Reshaping a minibinder against IscR

IscR is a bacterial transcriptional regulator of the helix-turn-helix family.

Target sequence: MLISTKGRYALRVMIDLAEHQADGFIPLRTIAQRQGISEKYLESIIKLLVKAKLLAGLRGKGGGYRLTMAPEQYTVGSILRLTEDSMAPVSCLEPGAEVCSRSGECRTLALWRGLDKVISDYLNGVTLADLMHTDPEGFDYVI

Starting binder, 76 residues: GFSDLVDLLRRMARFDPAFAELARRLDSGREDPERLFNEIFDLTGRNNDHAGPEQKAAFNDLMTAIVDAQERYRAQ

In silico complex, binder last:
């Protein structure tokens, strides 16, 4: 399982907007410049987030994007569900996967379902607020 | 097809040889282009995250080219 570039960049965008929310609507170019991301690619990510109502857009001079809720109201899991096709640890847990031909489950399937649940519970328990300027240790790492 | 993007990916192999393999796969016409675009985005982002300013400019141009290719493909 790998988190996609789209997922990582969506999180970086959401964090950027949370950390600058006092500035109101933030222009696309400003976000792109701060994050070092193609403006065109960033726009494709932001359109997804706006469609899901995680961001609000304002057209025209003085416009841009902002959060629709307080940072504490967003979970990492909710953002990644928009960007990731699957977060399953093994292929047999992916949406549309065939059930194992053995009746019930194989010896390791329960293990992988347990891991899948741990991952899901963790990501659903981390808020956008948790990723902001909280602990200096978080600043030393690229997401 | 995607000749401009394929040529760009071949040039990007100087940064990561995996770009040349993705160029070959895209040029073959045998795979779903949408899946390949996602793979190219992923490789580009992994390279961009650790790149210096000059390399970042090249990877940002690549990201833009992929979006343009996606838009043209979806408009067909």
């Amino acid at each position: 399982m790998l988190i996609s570039t789209k997922g990582r960049y969506a999180l970086r965008v959401m964090i950027d907007l949370a950390e600058h929310q006092a500035d109101g609507f933030i222009p696309l170019r400003t976000i792109a410049q701060r994050q070092g991301i193609s403006e065109k690619y960033l726009e494709s990510i932001i359109k997804l987030l706006v469609k899901a109502k995680l961001l609000a857009g304002l057209r025209g001079k003085g416009g841009g994007y902002r959060l629709t809720m307080a940072p504490e109201q967003y979970t990492v899991g909710s953002i990644l569900r928009l960007t990731e096709d699957s977060m399953a640890p093994v292929s047999c847990l992916e949406p549309g996967a065939e059930v194992c031909s053995r009746s019930g489950e194989c010896r390791t399937l329960a293990l992988w379902r347990g891991l899948d649940k741990v991952i899901s519970d963790y990501l659903n328990g981390v808020t956008l607020a948790d990723l902001m300027h909280t602990d200096p240790e978080g600043f030393d790492y690229v997401i | 097809g995607f000749s401009d993007l394929v040529d760009l990916l071949r040039r990007m192999a100087r940064f990561d040889p995996a770009f040349a393999e993705l160029a070959r796969r895209l040029d073959s016409g045998r795979e779903d282009p949408e899946r390949l675009f996602n793979e190219i985005f992923d490789l580009t982002g992994r390279n961009n995250d650790h790149a210096g300013p000059e390399q970042k400019a090249a990877f940002n141009d690549l990201m833009t080219a992929i979006v343009d290719a996606q838009e043209r493909y979806r408009a067909q």

The site on IscR combines the helical residues T5, K6, R8, Y9, R12, K40 and Y41 with the loop residues L2, S4, G36, I37 and S38. The binder meets it with its third and fourth helices. Every structure and binding effect described here is computed, not measured. Each round is compared with the baseline, the best design up to that point.

The first round makes G45A in binder helix 3, where the glycine just grazes the target's T5, R8 and Y9. With G45A, the binder is predicted to grip far worse. The model finds no dependable bound arrangement, which suggests that even a methyl group is too much so close to the target.

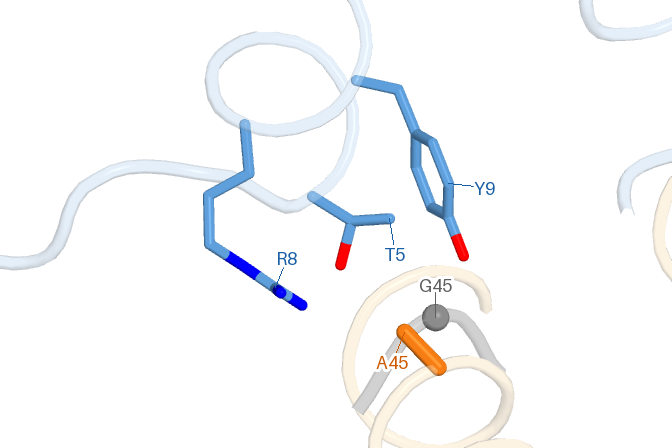
G45A beside target T5, R8 and Y9, with the old side chain in gray, the new one in orange and the target's residues in blue. These views use one predicted model apiece and draw its polar contacts as dashes; the description keeps to bonds found in a majority of the models.

V67L lengthens a helix 4 side chain that rests against the target's K40 and Y41. The computed verdict is much weaker binding than the baseline. The complex no longer settles convincingly, perhaps because leucine overfills a space that suits the compact valine.

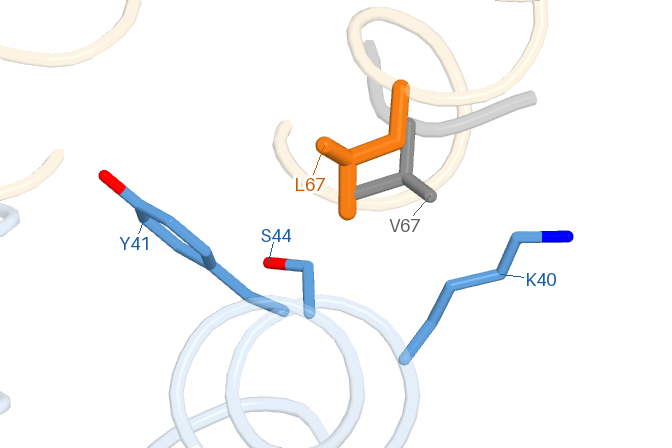
V67L with target K40, Y41 and S44.

In helix 3, D49 forms salt bridges with the target's R8 and R12 and a hydrogen bond with its Y9. Where D49E is made, predicted affinity falls steeply. No reliable placement emerges. The charge is unchanged, so the extra methylene probably carries the carboxylate past the spot where its partners converge.

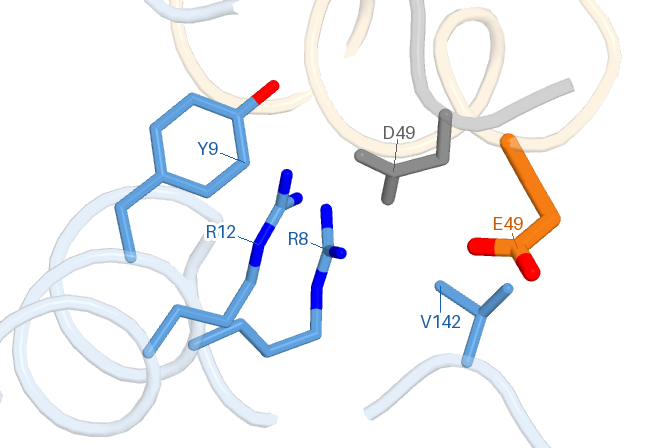
D49E laid onto the earlier design's pose, with target R8, Y9, R12 and V142.

V67K puts a long, charged side chain in place of the valine lying against target K40 and Y41. The modelled grip is far worse, and the binding mode becomes uncertain. Lysine may be repelled by K40, but since neutral leucine also fares badly, size is the simpler shared explanation.

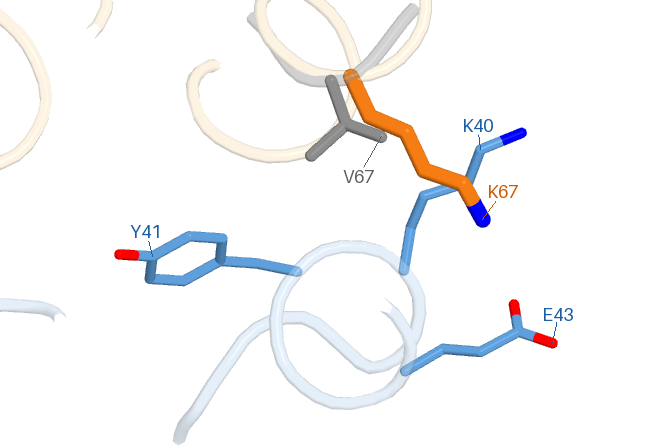
V67K laid onto the earlier design's pose, with target K40, Y41 and E43.

E71Q removes the charge from a helix 4 residue that forms a salt bridge with target K40. Binding is predicted to weaken relative to the baseline. The glutamine only brushes K40, and binder M63 loses its packing against target Y9. As the two side chains are similar in size, the charge seems to be what counts.

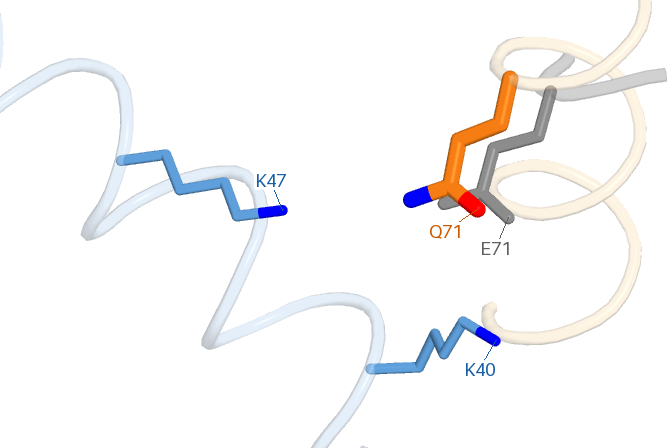
E71Q with target K40 and K47.

N48, in helix 3, hydrogen-bonds to the target's Y9 and to the backbone of its G36. Under N48E, expected affinity drops sharply. The model cannot place the binder with confidence. Glutamate is longer and lacks the amide hydrogens that a backbone carbonyl would accept, and either difference could be responsible.

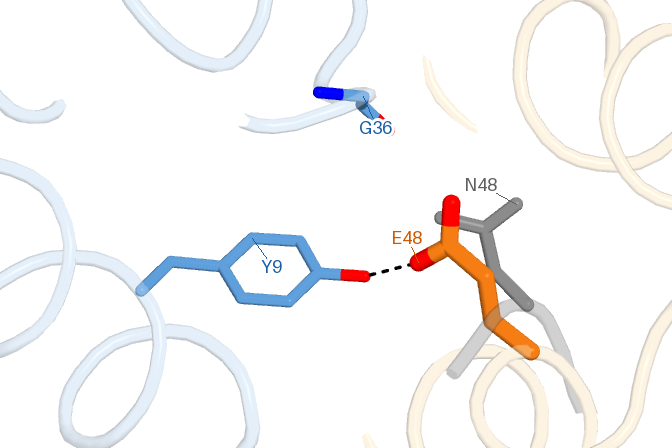
N48E with target Y9 and G36.

N38E adds a negative charge in helix 3, at an asparagine with no lasting contact to the target. With it, the binder is predicted to grip better, and N38E joins the baseline. The glutamate makes only glancing contact with target K6. Attraction to that lysine is a plausible cause, since opposite charges can interact without close packing.

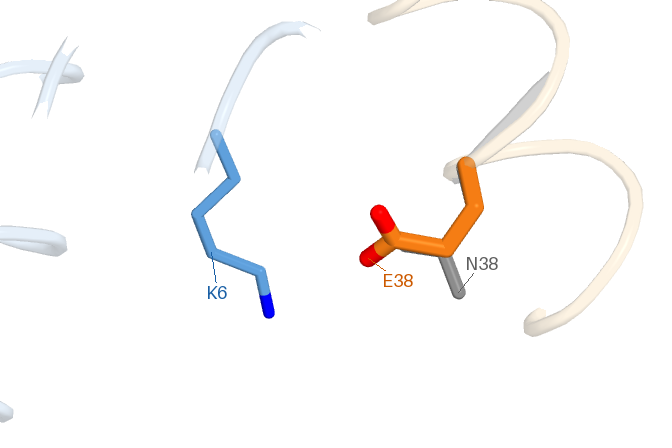
N38E with target K6.

F41W enlarges the helix 3 ring that leans on the target's Y41. The prediction is weaker binding. Tryptophan keeps that contact and gains a backbone hydrogen bond to target T5, but binder N60 loses touch with target I37, and binder M63 with target Y9. Binder E38 also ends up near the target's like-charged D85. The larger ring may shift the binder enough to loosen helix 4.

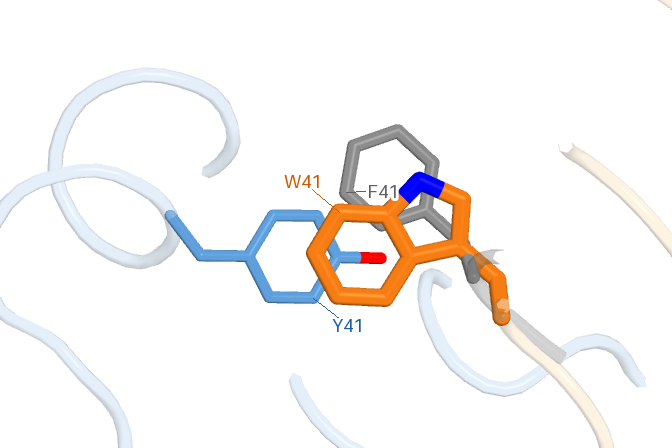
F41W with target Y41.

D42, in helix 3, sits against target S4 and hydrogen-bonds with T5 through the backbone of each partner. Where D42N is made, predicted affinity climbs, and the substitution is carried forward alongside N38E. Asparagine makes the same contacts, so they do not explain the gain. Possibly a neutral amide costs less to shield from water than a carboxylate with no salt bridge.

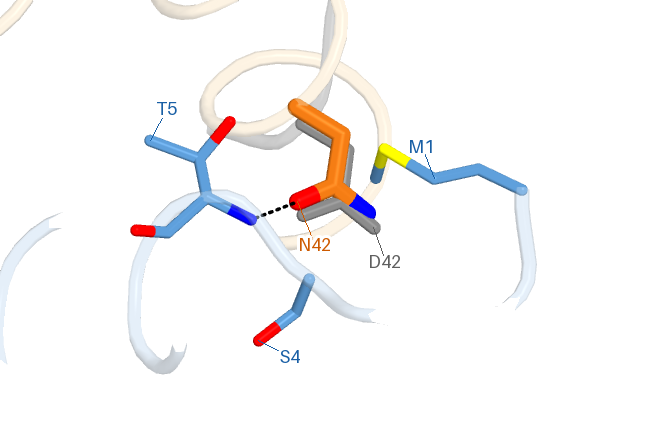
D42N with target M1, S4 and T5.

N42Y replaces that new asparagine, with its hold on target S4 and T5, by an aromatic ring. The computed grip is far worse. The tyrosine's own backbone still bonds to T5, but the S4 packing and the bond to T5's backbone are gone. This spot appears to need a short polar side chain.

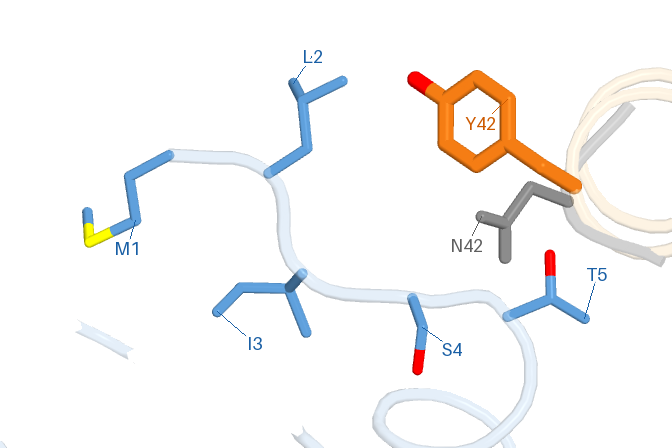
N42Y with target M1, L2, I3, S4 and T5.

E71Y exchanges the glutamate paired with target K40 for tyrosine. Predicted binding is greatly weakened, and no trustworthy complex results. Like glutamine, tyrosine gives up the charge, and its bulk may account for the heavier loss.

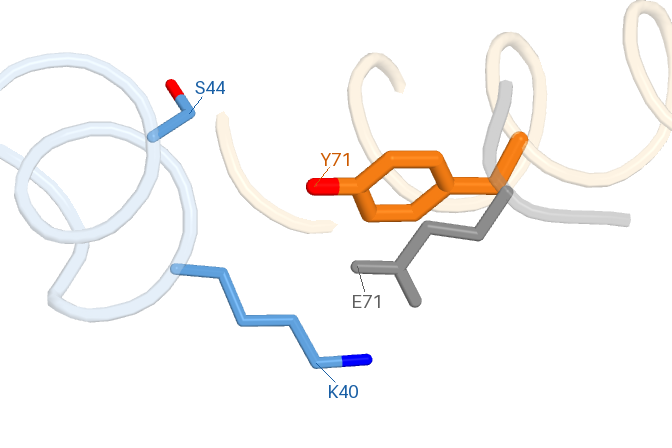
E71Y with target K40 and S44.

D68, also in helix 4, has its own salt bridge to target K40. With D68E, modelled affinity is roughly preserved, and the baseline keeps D68. The glutamate hardly reaches K40, so this particular bridge may be dispensable as long as a negative charge stays nearby.

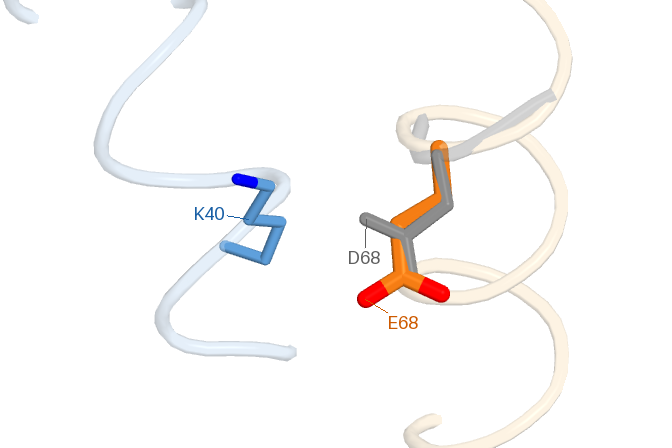
D68E with target K40.

N48Y sets a large ring where the asparagine links target Y9 to the G36 backbone. The binder is expected to grip far worse, and its position on the target is left unresolved. Glutamate and tyrosine differ chemically, yet both outgrow asparagine and lack its amide, which points to a need for that short hydrogen-bonding group.

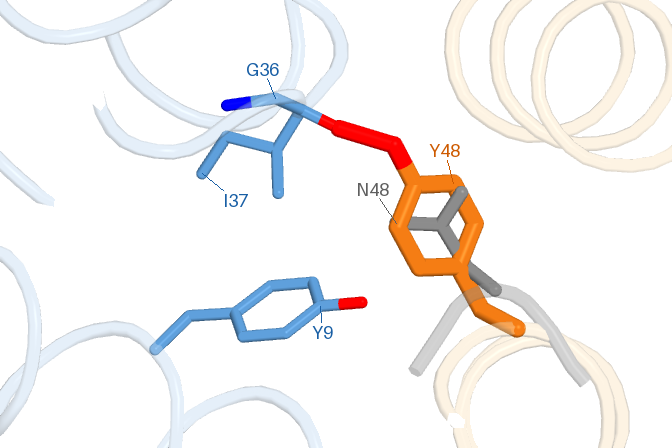
N48Y with target Y9, G36 and I37.

E38I swaps the glutamate that brushes target K6 for a branched hydrophobic residue. The calculation calls binding much weaker. Isoleucine finds no stable partner, and binder N60 comes away from target I37. Losing the attraction to K6 probably contributes.

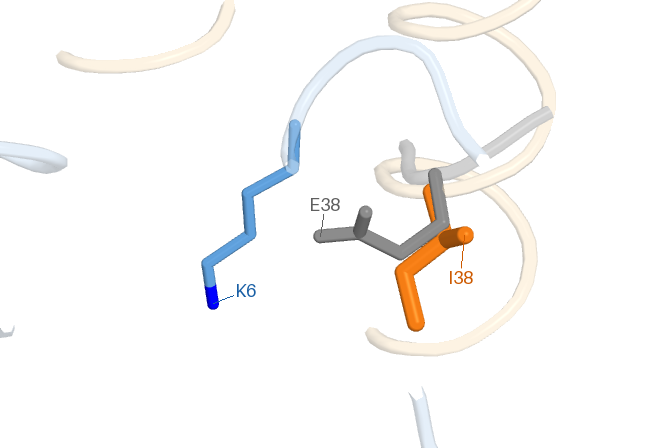
E38I with target K6.

E38A trims the same glutamate near target K6 to a methyl group. Predicted affinity slips, though less than with isoleucine. Alanine has no steady hold on the target either. Since it favors helices and adds no bulk, the missing charge is the likely cost, while isoleucine's branched shape may bring a further penalty.

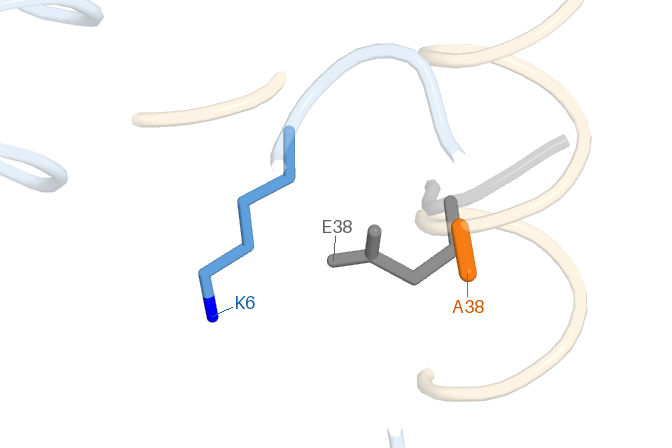
E38A with target K6.

G45S offers a small polar side chain at the glycine that skims target T5, R8 and Y9. The modelled grip is far worse, with no credible bound arrangement. Serine fares as alanine does, suggesting that lack of room matters here more than polarity.

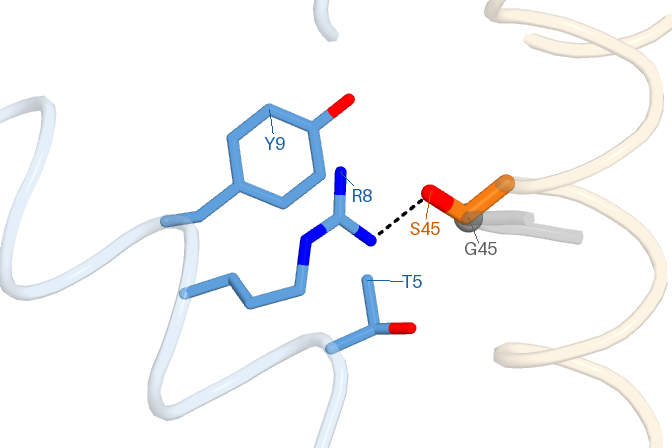
G45S with target T5, R8 and Y9.

F41L puts a smaller, aliphatic side chain in place of the phenylalanine against target Y41. Binding is predicted to improve, and F41L enters the baseline with N38E and D42N. Leucine still packs against Y41 and gains a backbone hydrogen bond to target T5. Tryptophan gains that bond too, so the likelier advantage is that leucine lets the helix seat closely without disturbing other contacts.

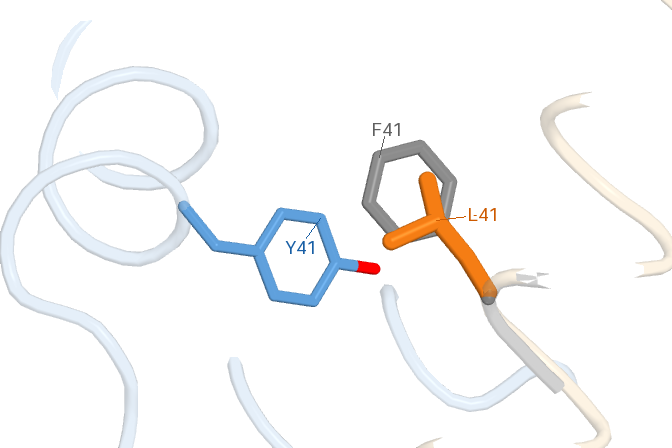
F41L with target Y41.

T64, in helix 4, hydrogen-bonds to target S38 and lies against K40. Where T64W is made, computed affinity plunges. Tryptophan still touches K40 but loses the bond to S38. Binder L41 also loses its bond to target T5, and binder N60 its contact with target I37, as if the ring were levering the binder away.

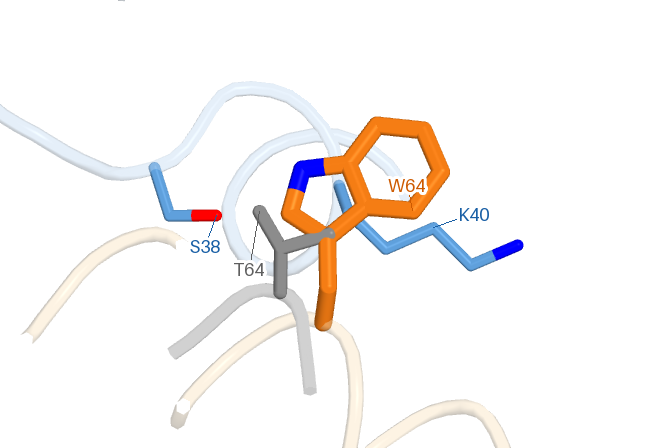
T64W with target S38 and K40.

E38D shortens the binder's glutamate, which in the current baseline forms a full salt bridge with target K6. The predicted grip is about the same, so E38 stays. Aspartate loses the bridge and lies near the target's like-charged D85, and these contacts do not explain the tie. A negative charge in this neighborhood may matter more than a specific pairing.

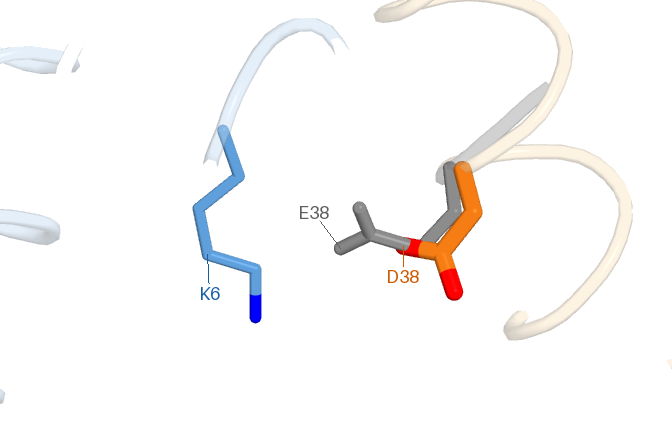
E38D with target K6.

The best design overall carries N38E/D42N/F41L. It is predicted to bind far better than the starting design, and its interface is modelled with confidence.

Best design: GFSDLVDLLRRMARFDPAFAELARRLDSGREDPERLFEEILNLTGRNNDHAGPEQKAAFNDLMTAIVDAQERYRAQ

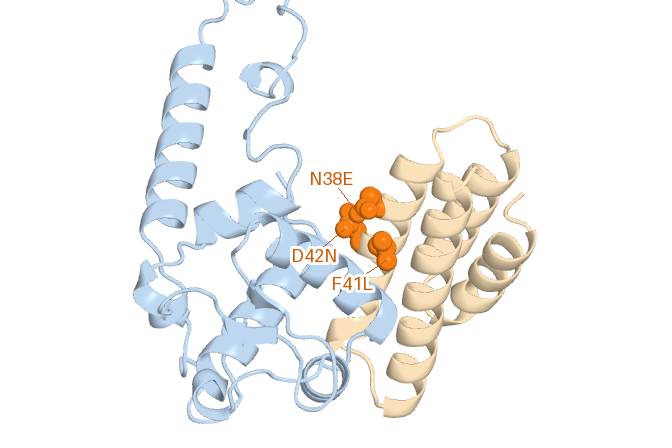
The whole final complex, with the target in pale blue, the binder in pale orange and the side chains that differ from the start as orange spheres.

Against this site on IscR, the predictions favor compact side chains, with acids placed toward the target's basic residues. On binder helix 3, that means an acid at 38 near target K6, leucine at 41 against target Y41, and neutral asparagine at 42 beside target S4 and T5. Position 45 does best as glycine, whose backbone hydrogen-bonds to target Y9 in the best design. Asparagine at 48 links target Y9 and G36, and the short aspartate at 49 meets target R8 and R12.

On binder helix 4, the predictions favor threonine at 64 for target S38, valine at 67 against target K40 and Y41, and glutamate at 71 for K40, while either acid serves at 68. Binder N60 and M63 are never substituted, but their packing against target I37 and Y9, respectively, is lost in several designs predicted to bind less well.

The modelled results argue against any side chain at binder position 45, longer residues at 48, 49 or 67, large rings at 42, 64 or 71, tryptophan at 41, and removing the charge at 38 or 71. No enlargement of a residue already touching the target improves predicted binding. The computed gains come from adding a charge at the edge, neutralizing an unpaired one and slimming a hydrophobic contact.